The target is a MaoC-like domain-containing protein from the Parcubacteria group, possibly one domain of it: MNTSWEWAKEFPPASEEAIRGFAASIGDNNPIHHDNIAAINGGLRKIVAPGLMVMGFLSAAIAEEIPGVMISEINRLQFKRPLYPGVSPTVLCAREHEHGRLVQLRFEIRDNGEGVIARGSCTLVLPPESS

The starting design is a 75-residue minibinder: MKFSAEEVLIIFLNFLLKLNFKDFLKKSPEEQRKIIIEPLKKYPENSDDKDDPKSEEEIEKRLGEFAARFDPLFI

The predicted pose of the binder on its target:
Amino acid sequence: MNTSWEWAKEFPPASEEAIRGFAASIGDNNPIHHDNIAAINGGLRKIVAPGLMVMGFLSAAIAEEIPGVMISEINRLQFKRPLYPGVSPTVLCAREHEHGRLVQLRFEIRDNGEGVIARGSCTLVLPPESS
Amino acid sequence: MKFSAEEVLIIFLNFLLKLNFKDFLKKSPEEQRKIIIEPLKKYPENSDDKDDPKSEEEIEKRLGEFAARFDPLFI
């Protein structure tokens, strides 16, 4: 099913320092997040954001658009491309289904809107009463 | 942890939903670690009556091992 996106959120680019700091904060010692030489030896142009950092942008986009929700499921998740320092990620979302307080949300996180970094779908649980 | 990778991801993302993520990224790694690790200290154990929370170093190591499972997905 090919549907248009309902909203998009663009975020400022993460610096190398932010990438290293986030990786350190979660104990991710994979050298591709810390050491440009290791990343280049692994076939990358430079260090890249941890996958959990990429997913943090999804959480931020959801929180800004639909405050007060919780995520109950991640139905599919694919990482397609790395997120490099200096690249502004764009989160694209569309509601596929709504039933009561449950919302099925399709998402992509893109490199400047040109390439898919990650994509998937999730289930959101809306609060019982909105303010 | 006894949670599946998806369950850990969901728990982590729900923590981040409660944060201003842009402001979180500006915090020091020590502050970021405290915010991430403290909720995980309460994860359930195998009903073997272990009541001591694991050390921050052990929790960080386990989270790092979980995070590394997403790195192969970049390929």

The site is largely hydrophobic. On the target, it includes a helical stretch with Phe22, Ser25 and Ile26, a helix running from Gly51 to Ala63, a strand from Met70 to Ile74, and nearby loops bearing Asp28, Leu77 and Phe79. The binder covers this surface with four helices and a C-terminal tail.

All structures and binding effects here come from computation, not experiment. Each variant is built on and compared with the best design so far, called the reference, which at first is the starting design. Substitutions are always in the binder.

The first variant changes phenylalanine 12 to leucine and phenylalanine 24 to glutamate, and is predicted to destabilize the complex. In the reference, both rings lie against the target's Phe22, and Phe12 also reaches the target's Leu52. The variant cannot be placed reliably, so its contacts are unknown. Shrinking one ring and replacing the other with a charge plausibly strips this greasy patch of its cover, but the two effects cannot be separated.

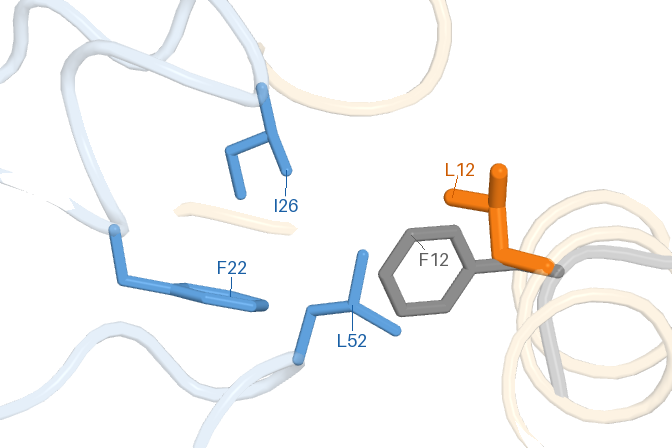
Phenylalanine 12 to leucine beside the target's Phe22, Ile26 and Leu52, with the old side chain gray, the new one orange and target residues blue. Here and below, any dashes link polar atoms that lie close in one sampled model; the text follows the consensus of the predictions, so the two can differ.

With leucine 25 to phenylalanine and leucine 63 to methionine, predicted affinity decreases. The new ring in helix 2 keeps leucine's contacts with the target's Met53 and Phe57 and adds its Phe22. In helix 4, methionine meets the target's Ile26 just as leucine did. These contacts do not explain the decline, and either substitution could be responsible.

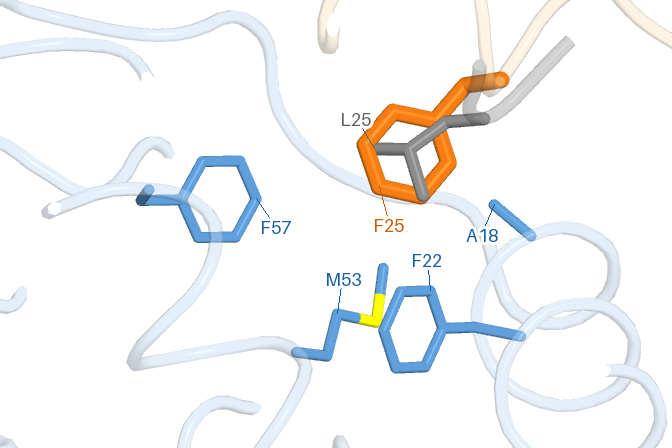
Leucine 25 to phenylalanine, with the target's Ala18, Phe22, Met53 and Phe57.

Changing isoleucine 10 to leucine leaves predicted affinity about the same. From helix 1, isoleucine touches the target's Glu73, whereas leucine spreads along the strand from Ile71 to Ile74. Touching more residues does not necessarily make a better interface, and the reference keeps isoleucine.

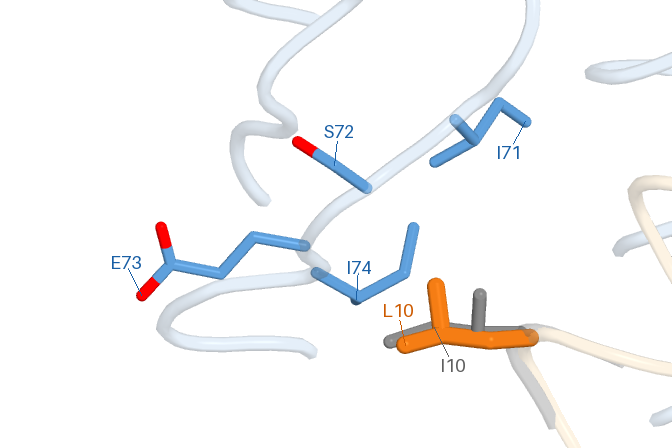
Isoleucine 10 to leucine along the target's Ile71, Ser72, Glu73 and Ile74.

Phenylalanine 21 to leucine, together with glutamate 60 to aspartate, is expected to hurt. In the reference, Phe21 rests among the target's Phe22, Gly56, Phe57 and Ala60, while the binder's Glu60 lies against the target's Gly27. The variant yields no trustworthy bound structure. Glycine and alanine leave room on a helix surface that a broad ring can fill, so losing Phe21 is a plausible cause, although the shortened acid may also contribute.

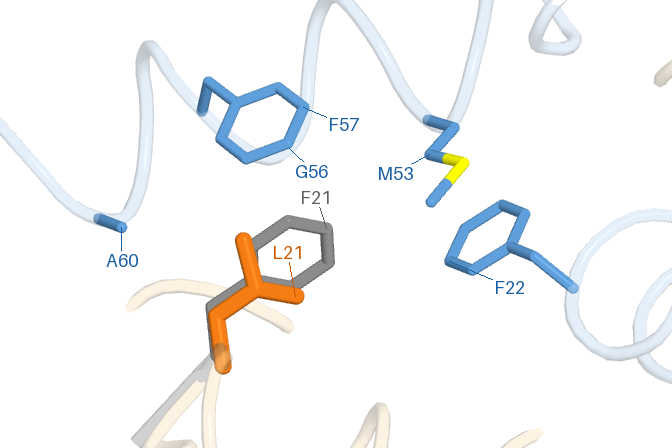
Phenylalanine 21 to leucine among the target's Phe22, Met53, Gly56, Phe57 and Ala60.

Phenylalanine 74 to tryptophan makes little predicted difference. The larger ring in the tail leaves the target's Phe79 for its Leu44 and Pro82, and the binder's Leu73 also loses Phe79. The tail seems to trade one nonpolar resting place for another, and the substitution is not kept.

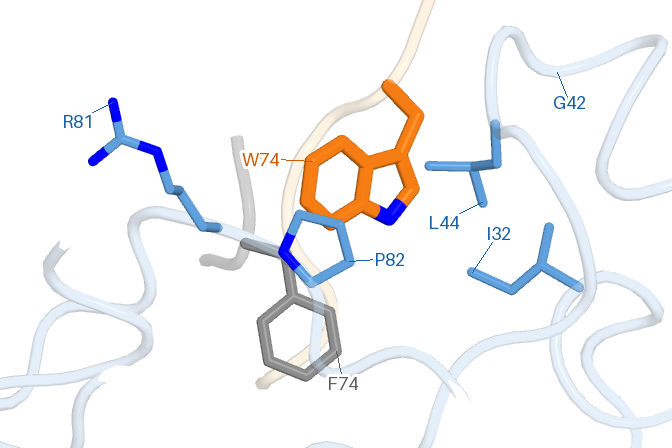
Phenylalanine 74 to tryptophan near the target's Ile32, Gly42, Leu44, Arg81 and Pro82, with the old binder laid onto the new pose.

Aspartate 71 to serine is likewise predicted to be about neutral. The aspartate, just past helix 4, hydrogen-bonds to the target's His33 but sits near the like charge of its Asp28. Serine only grazes the target's Asp28, Asn30 and His33, and the binder's Ala67 loses the target's Leu52. Relief of repulsion may be cancelled by the lost interactions. Aspartate stays.

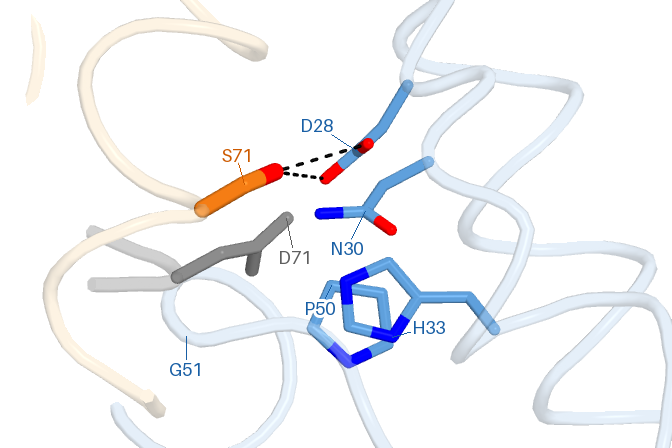
Aspartate 71 to serine near the target's Asp28, Asn30, His33, Pro50 and Gly51.

Phenylalanine 15 to lysine is predicted to stabilize the complex, and this variant becomes the reference. Neither side chain at this helix 1 position makes lasting contact with the target, and the only change elsewhere is that the binder's Phe74 leaves the target's Phe79. The contacts therefore offer no explanation. Lysine suits a water-exposed helix surface better than phenylalanine does, so the benefit may arise within the binder.

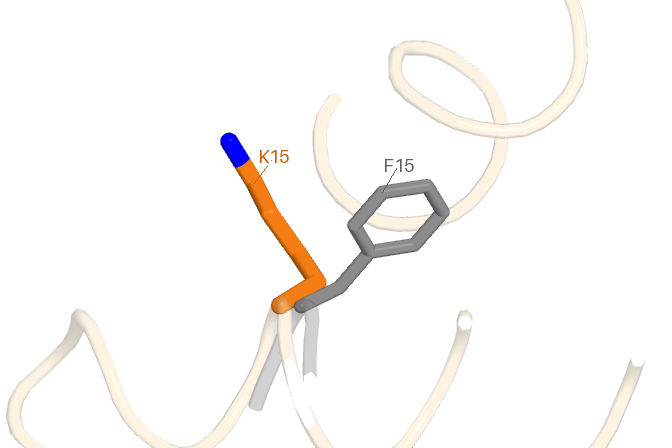
Phenylalanine 15 to lysine, with no target residue close enough to be drawn.

With lysine 22 to leucine and phenylalanine 66 to leucine, predicted affinity increases, and both are carried into a new reference. Leu22 keeps lysine's contacts with the target's Phe11 and Pro12 but gives up a salt bridge to its Glu64. Leu66 reaches the target's Leu52, whereas Phe66 has no persistent partner in the preceding reference.

Elsewhere, the binder's Phe74 regains the target's Phe79, its Gly64 loses a backbone hydrogen bond to the target's Ile26, and its Ala67 loses the target's Ile26 and Leu52. A better nonpolar fit may outweigh these losses, but neither leucine can be credited alone.

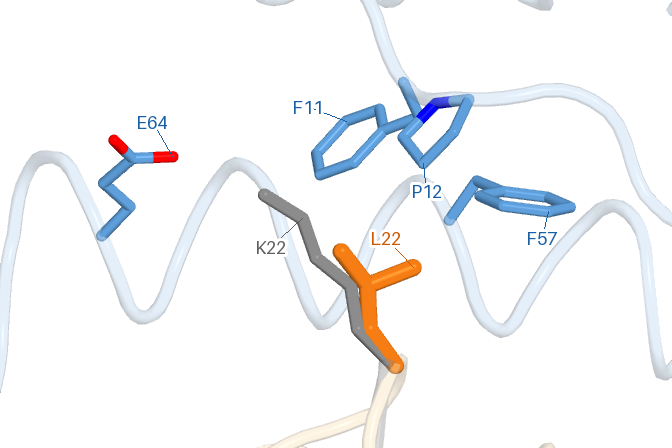
Lysine 22 to leucine, with the target's Phe11, Pro12, Phe57 and Glu64.

The pairing of isoleucine 10 to threonine with leucine 73 to aspartate has no clear effect on predicted affinity and is set aside. Threonine, branched like isoleucine, still touches the target's Glu73. Neither residue at binder position 73 engages the target consistently, while the neighboring Phe74 shifts from the target's Phe79 to its Leu44. Both substituted positions appear to tolerate polarity, at least together.

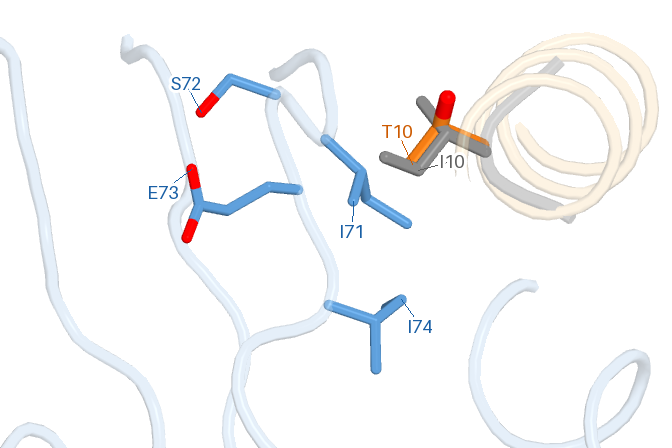
Isoleucine 10 to threonine beside the target's Ile71, Ser72, Glu73 and Ile74.

Glutamine 32 to leucine is expected to hurt badly. In the reference, this helix 3 glutamine touches the target's Ser25 and hydrogen-bonds to it. Leucine keeps the contact but cannot form the bond, which probably leaves the serine partly covered without a polar partner. New nonpolar contacts, including the binder's Ile36 with the target's Ile26, evidently do not compensate.

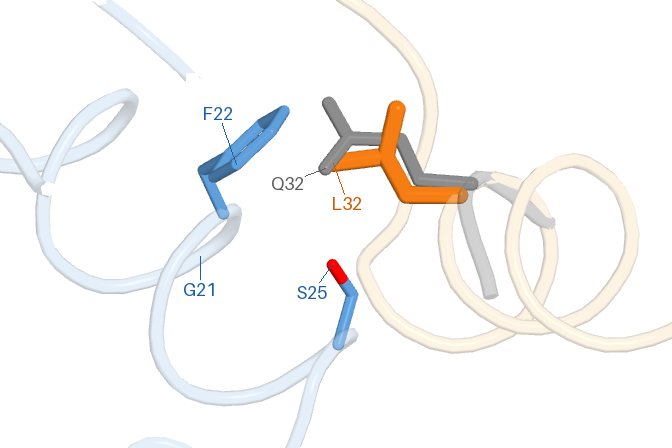
Glutamine 32 to leucine near the target's Gly21, Phe22 and Ser25.

Next door, arginine 33 to glutamine is expected to help, and it joins the reference. Arginine merely lies against the target's Ser25, whereas glutamine also hydrogen-bonds to that residue's backbone. The binder's Gly64 recovers its backbone bond to the target's Ile26 and Ala67 touches Ile26 again, although Leu66 loses the target's Leu52. The shorter, neutral amide seems to seat the binder better on this end of the target helix.

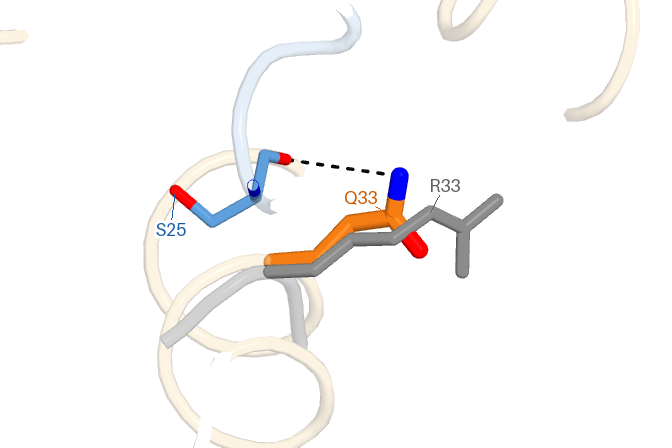
Arginine 33 to glutamine beside the target's Ser25.

Glycine 64 to alanine is predicted to destabilize the complex. The backbone hydrogen bond to the target's Ile26 disappears, alanine finds no stable contact, and the binder's Ala67 also loses Ile26. Alanine normally favors helices, but here even a methyl group may obstruct the close approach of the two backbones.

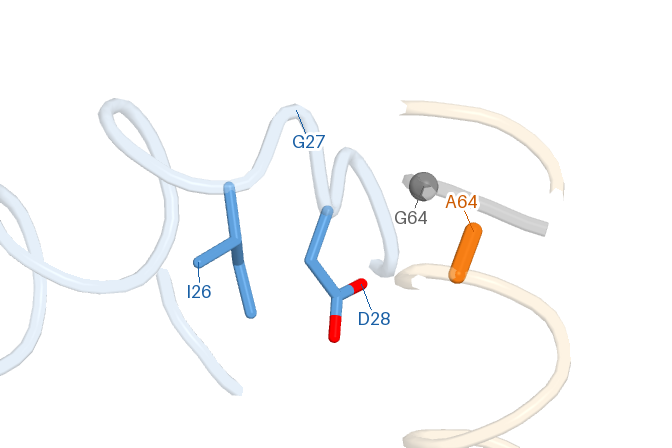
Glycine 64 to alanine near the target's Ile26, Gly27 and Asp28.

On changing leucine 17 to lysine, predicted affinity decreases sharply. Leucine projects from helix 1 into a pocket between helix and strand, lined by the target's Ser59, Ile62, Ala63, Val69, Met70 and Ile71. Lysine retains Ile62, Ala63 and Val69 and hydrogen-bonds to the Val69 backbone, but loses the rest. That bond probably cannot repay the poorer fit and the cost of drawing a charge out of water.

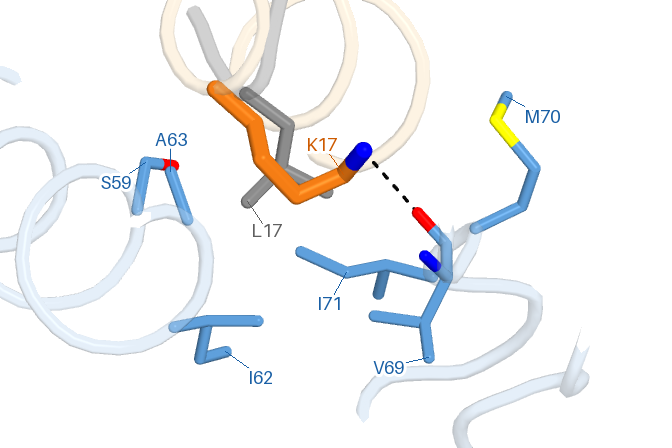
Leucine 17 to lysine among the target's Ser59, Ile62, Ala63, Val69, Met70 and Ile71.

Combining leucine 17 to lysine with phenylalanine 70 to valine is predicted to destabilize the complex severely. Lysine again bonds to the backbone of the target's Val69 while touching only part of the pocket. In helix 4, Phe70 spans the target's Gly51, Leu52, Leu77 and Phe79, and valine falls short of Leu77. Since lysine alone brings a large predicted loss, this variant does not reveal valine's share.

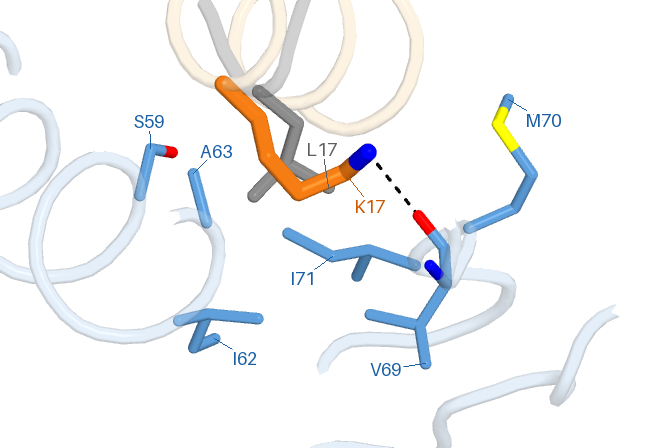
Leucine 17 to lysine in the double variant, with the target's Ser59, Ile62, Ala63, Val69, Met70 and Ile71.

Isoleucine 10 to leucine with leucine 73 to methionine is expected to hurt. Leu10 again extends along the target strand, from Ile71 to Glu73. In the tail, leucine only brushes the target's Phe79, and methionine holds no contact. Leu10 was about neutral earlier, which casts suspicion on methionine, but the reference has since changed and the contacts give no clear cause.

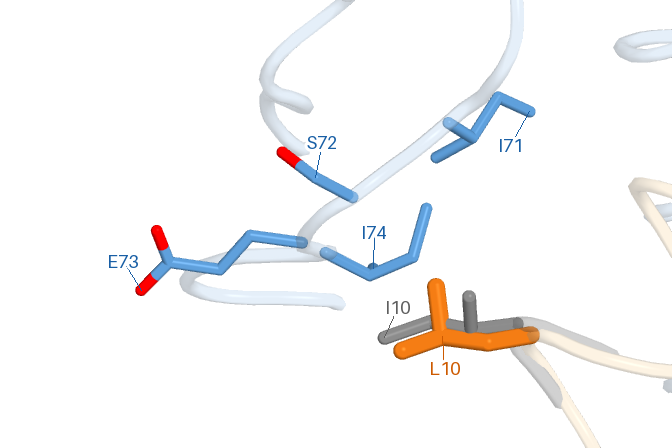
Isoleucine 10 to leucine in the double variant, beside the target's Ile71, Ser72, Glu73 and Ile74.

Phenylalanine 70 to valine on its own causes a large decrease in predicted affinity. Valine still touches the target's Gly51, Leu52 and Phe79 but loses its Leu77, and the binder's Leu9 loses the target's Met55. The small side chain probably leaves a hydrophobic hollow underfilled, and its branching is also less suited to a helix.

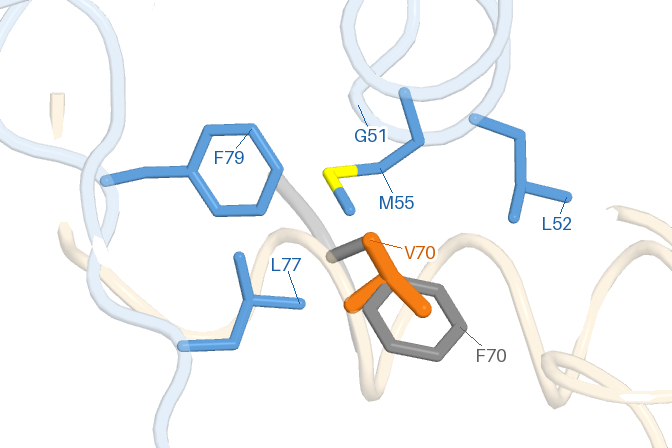
Phenylalanine 70 to valine among the target's Gly51, Leu52, Met55, Leu77 and Phe79.

Glycine 64 to alanine plus phenylalanine 70 to valine is also predicted to destabilize the complex greatly. Alanine touches the target's Gly27 but lacks the backbone bond to its Ile26, and valine now misses both Leu52 and Leu77 of the target. Each substitution is unfavorable alone, and neither rescues the other.

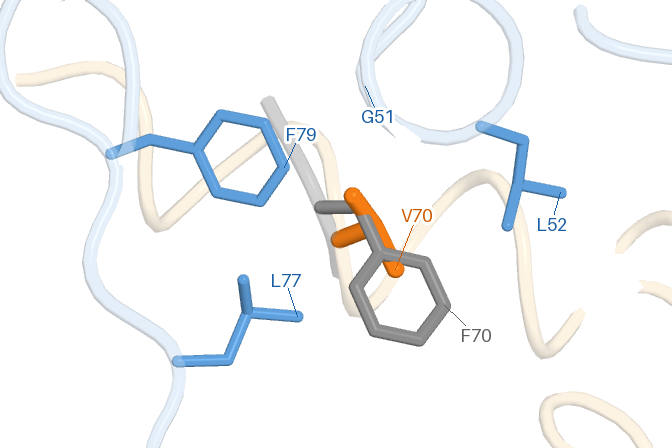
Phenylalanine 70 to valine in the double variant, with the target's Gly51, Leu52, Leu77 and Phe79.

The best design overall carries phenylalanine 15 to lysine, lysine 22 to leucine, phenylalanine 66 to leucine and arginine 33 to glutamine. Its interface is modelled with confidence, and its predicted affinity is far above that of the starting design.

Its sequence is: MKFSAEEVLIIFLNKLLKLNFLDFLKKSPEEQQKIIIEPLKKYPENSDDKDDPKSEEEIEKRLGELAARFDPLFI

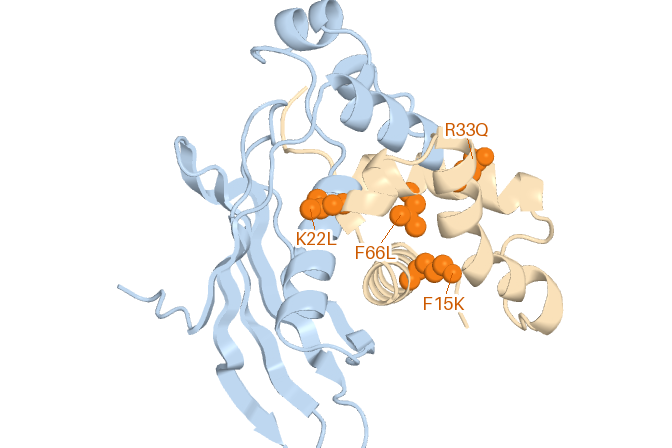
The whole final complex, with the target pale blue, the binder pale orange and the side chains that differ from the start as orange spheres.

For this target, the predictions favor well-fitted hydrophobic anchors: leucine at binder position 17, in the pocket around the target's Ile62 and Val69, and a large ring at position 70, reaching the target's Leu77. They also support keeping the binder's Phe12, Phe21 and Phe24 over the target's Phe22 and the adjoining helix, and using leucines at 22 and 66, though all this evidence comes from paired substitutions.

Around the target's Ser25 and Ile26, the predictions favor hydrogen bonds, made by glutamines at binder positions 32 and 33 and the backbone of a glycine at 64. Lysine is preferred to phenylalanine at position 15, away from the interface, while binder positions 10, 71 and 74 show some tolerance. The changes predicted to be worth avoiding are a charge at 17, a small side chain at 70, a nonpolar one at 32, and added bulk at 64.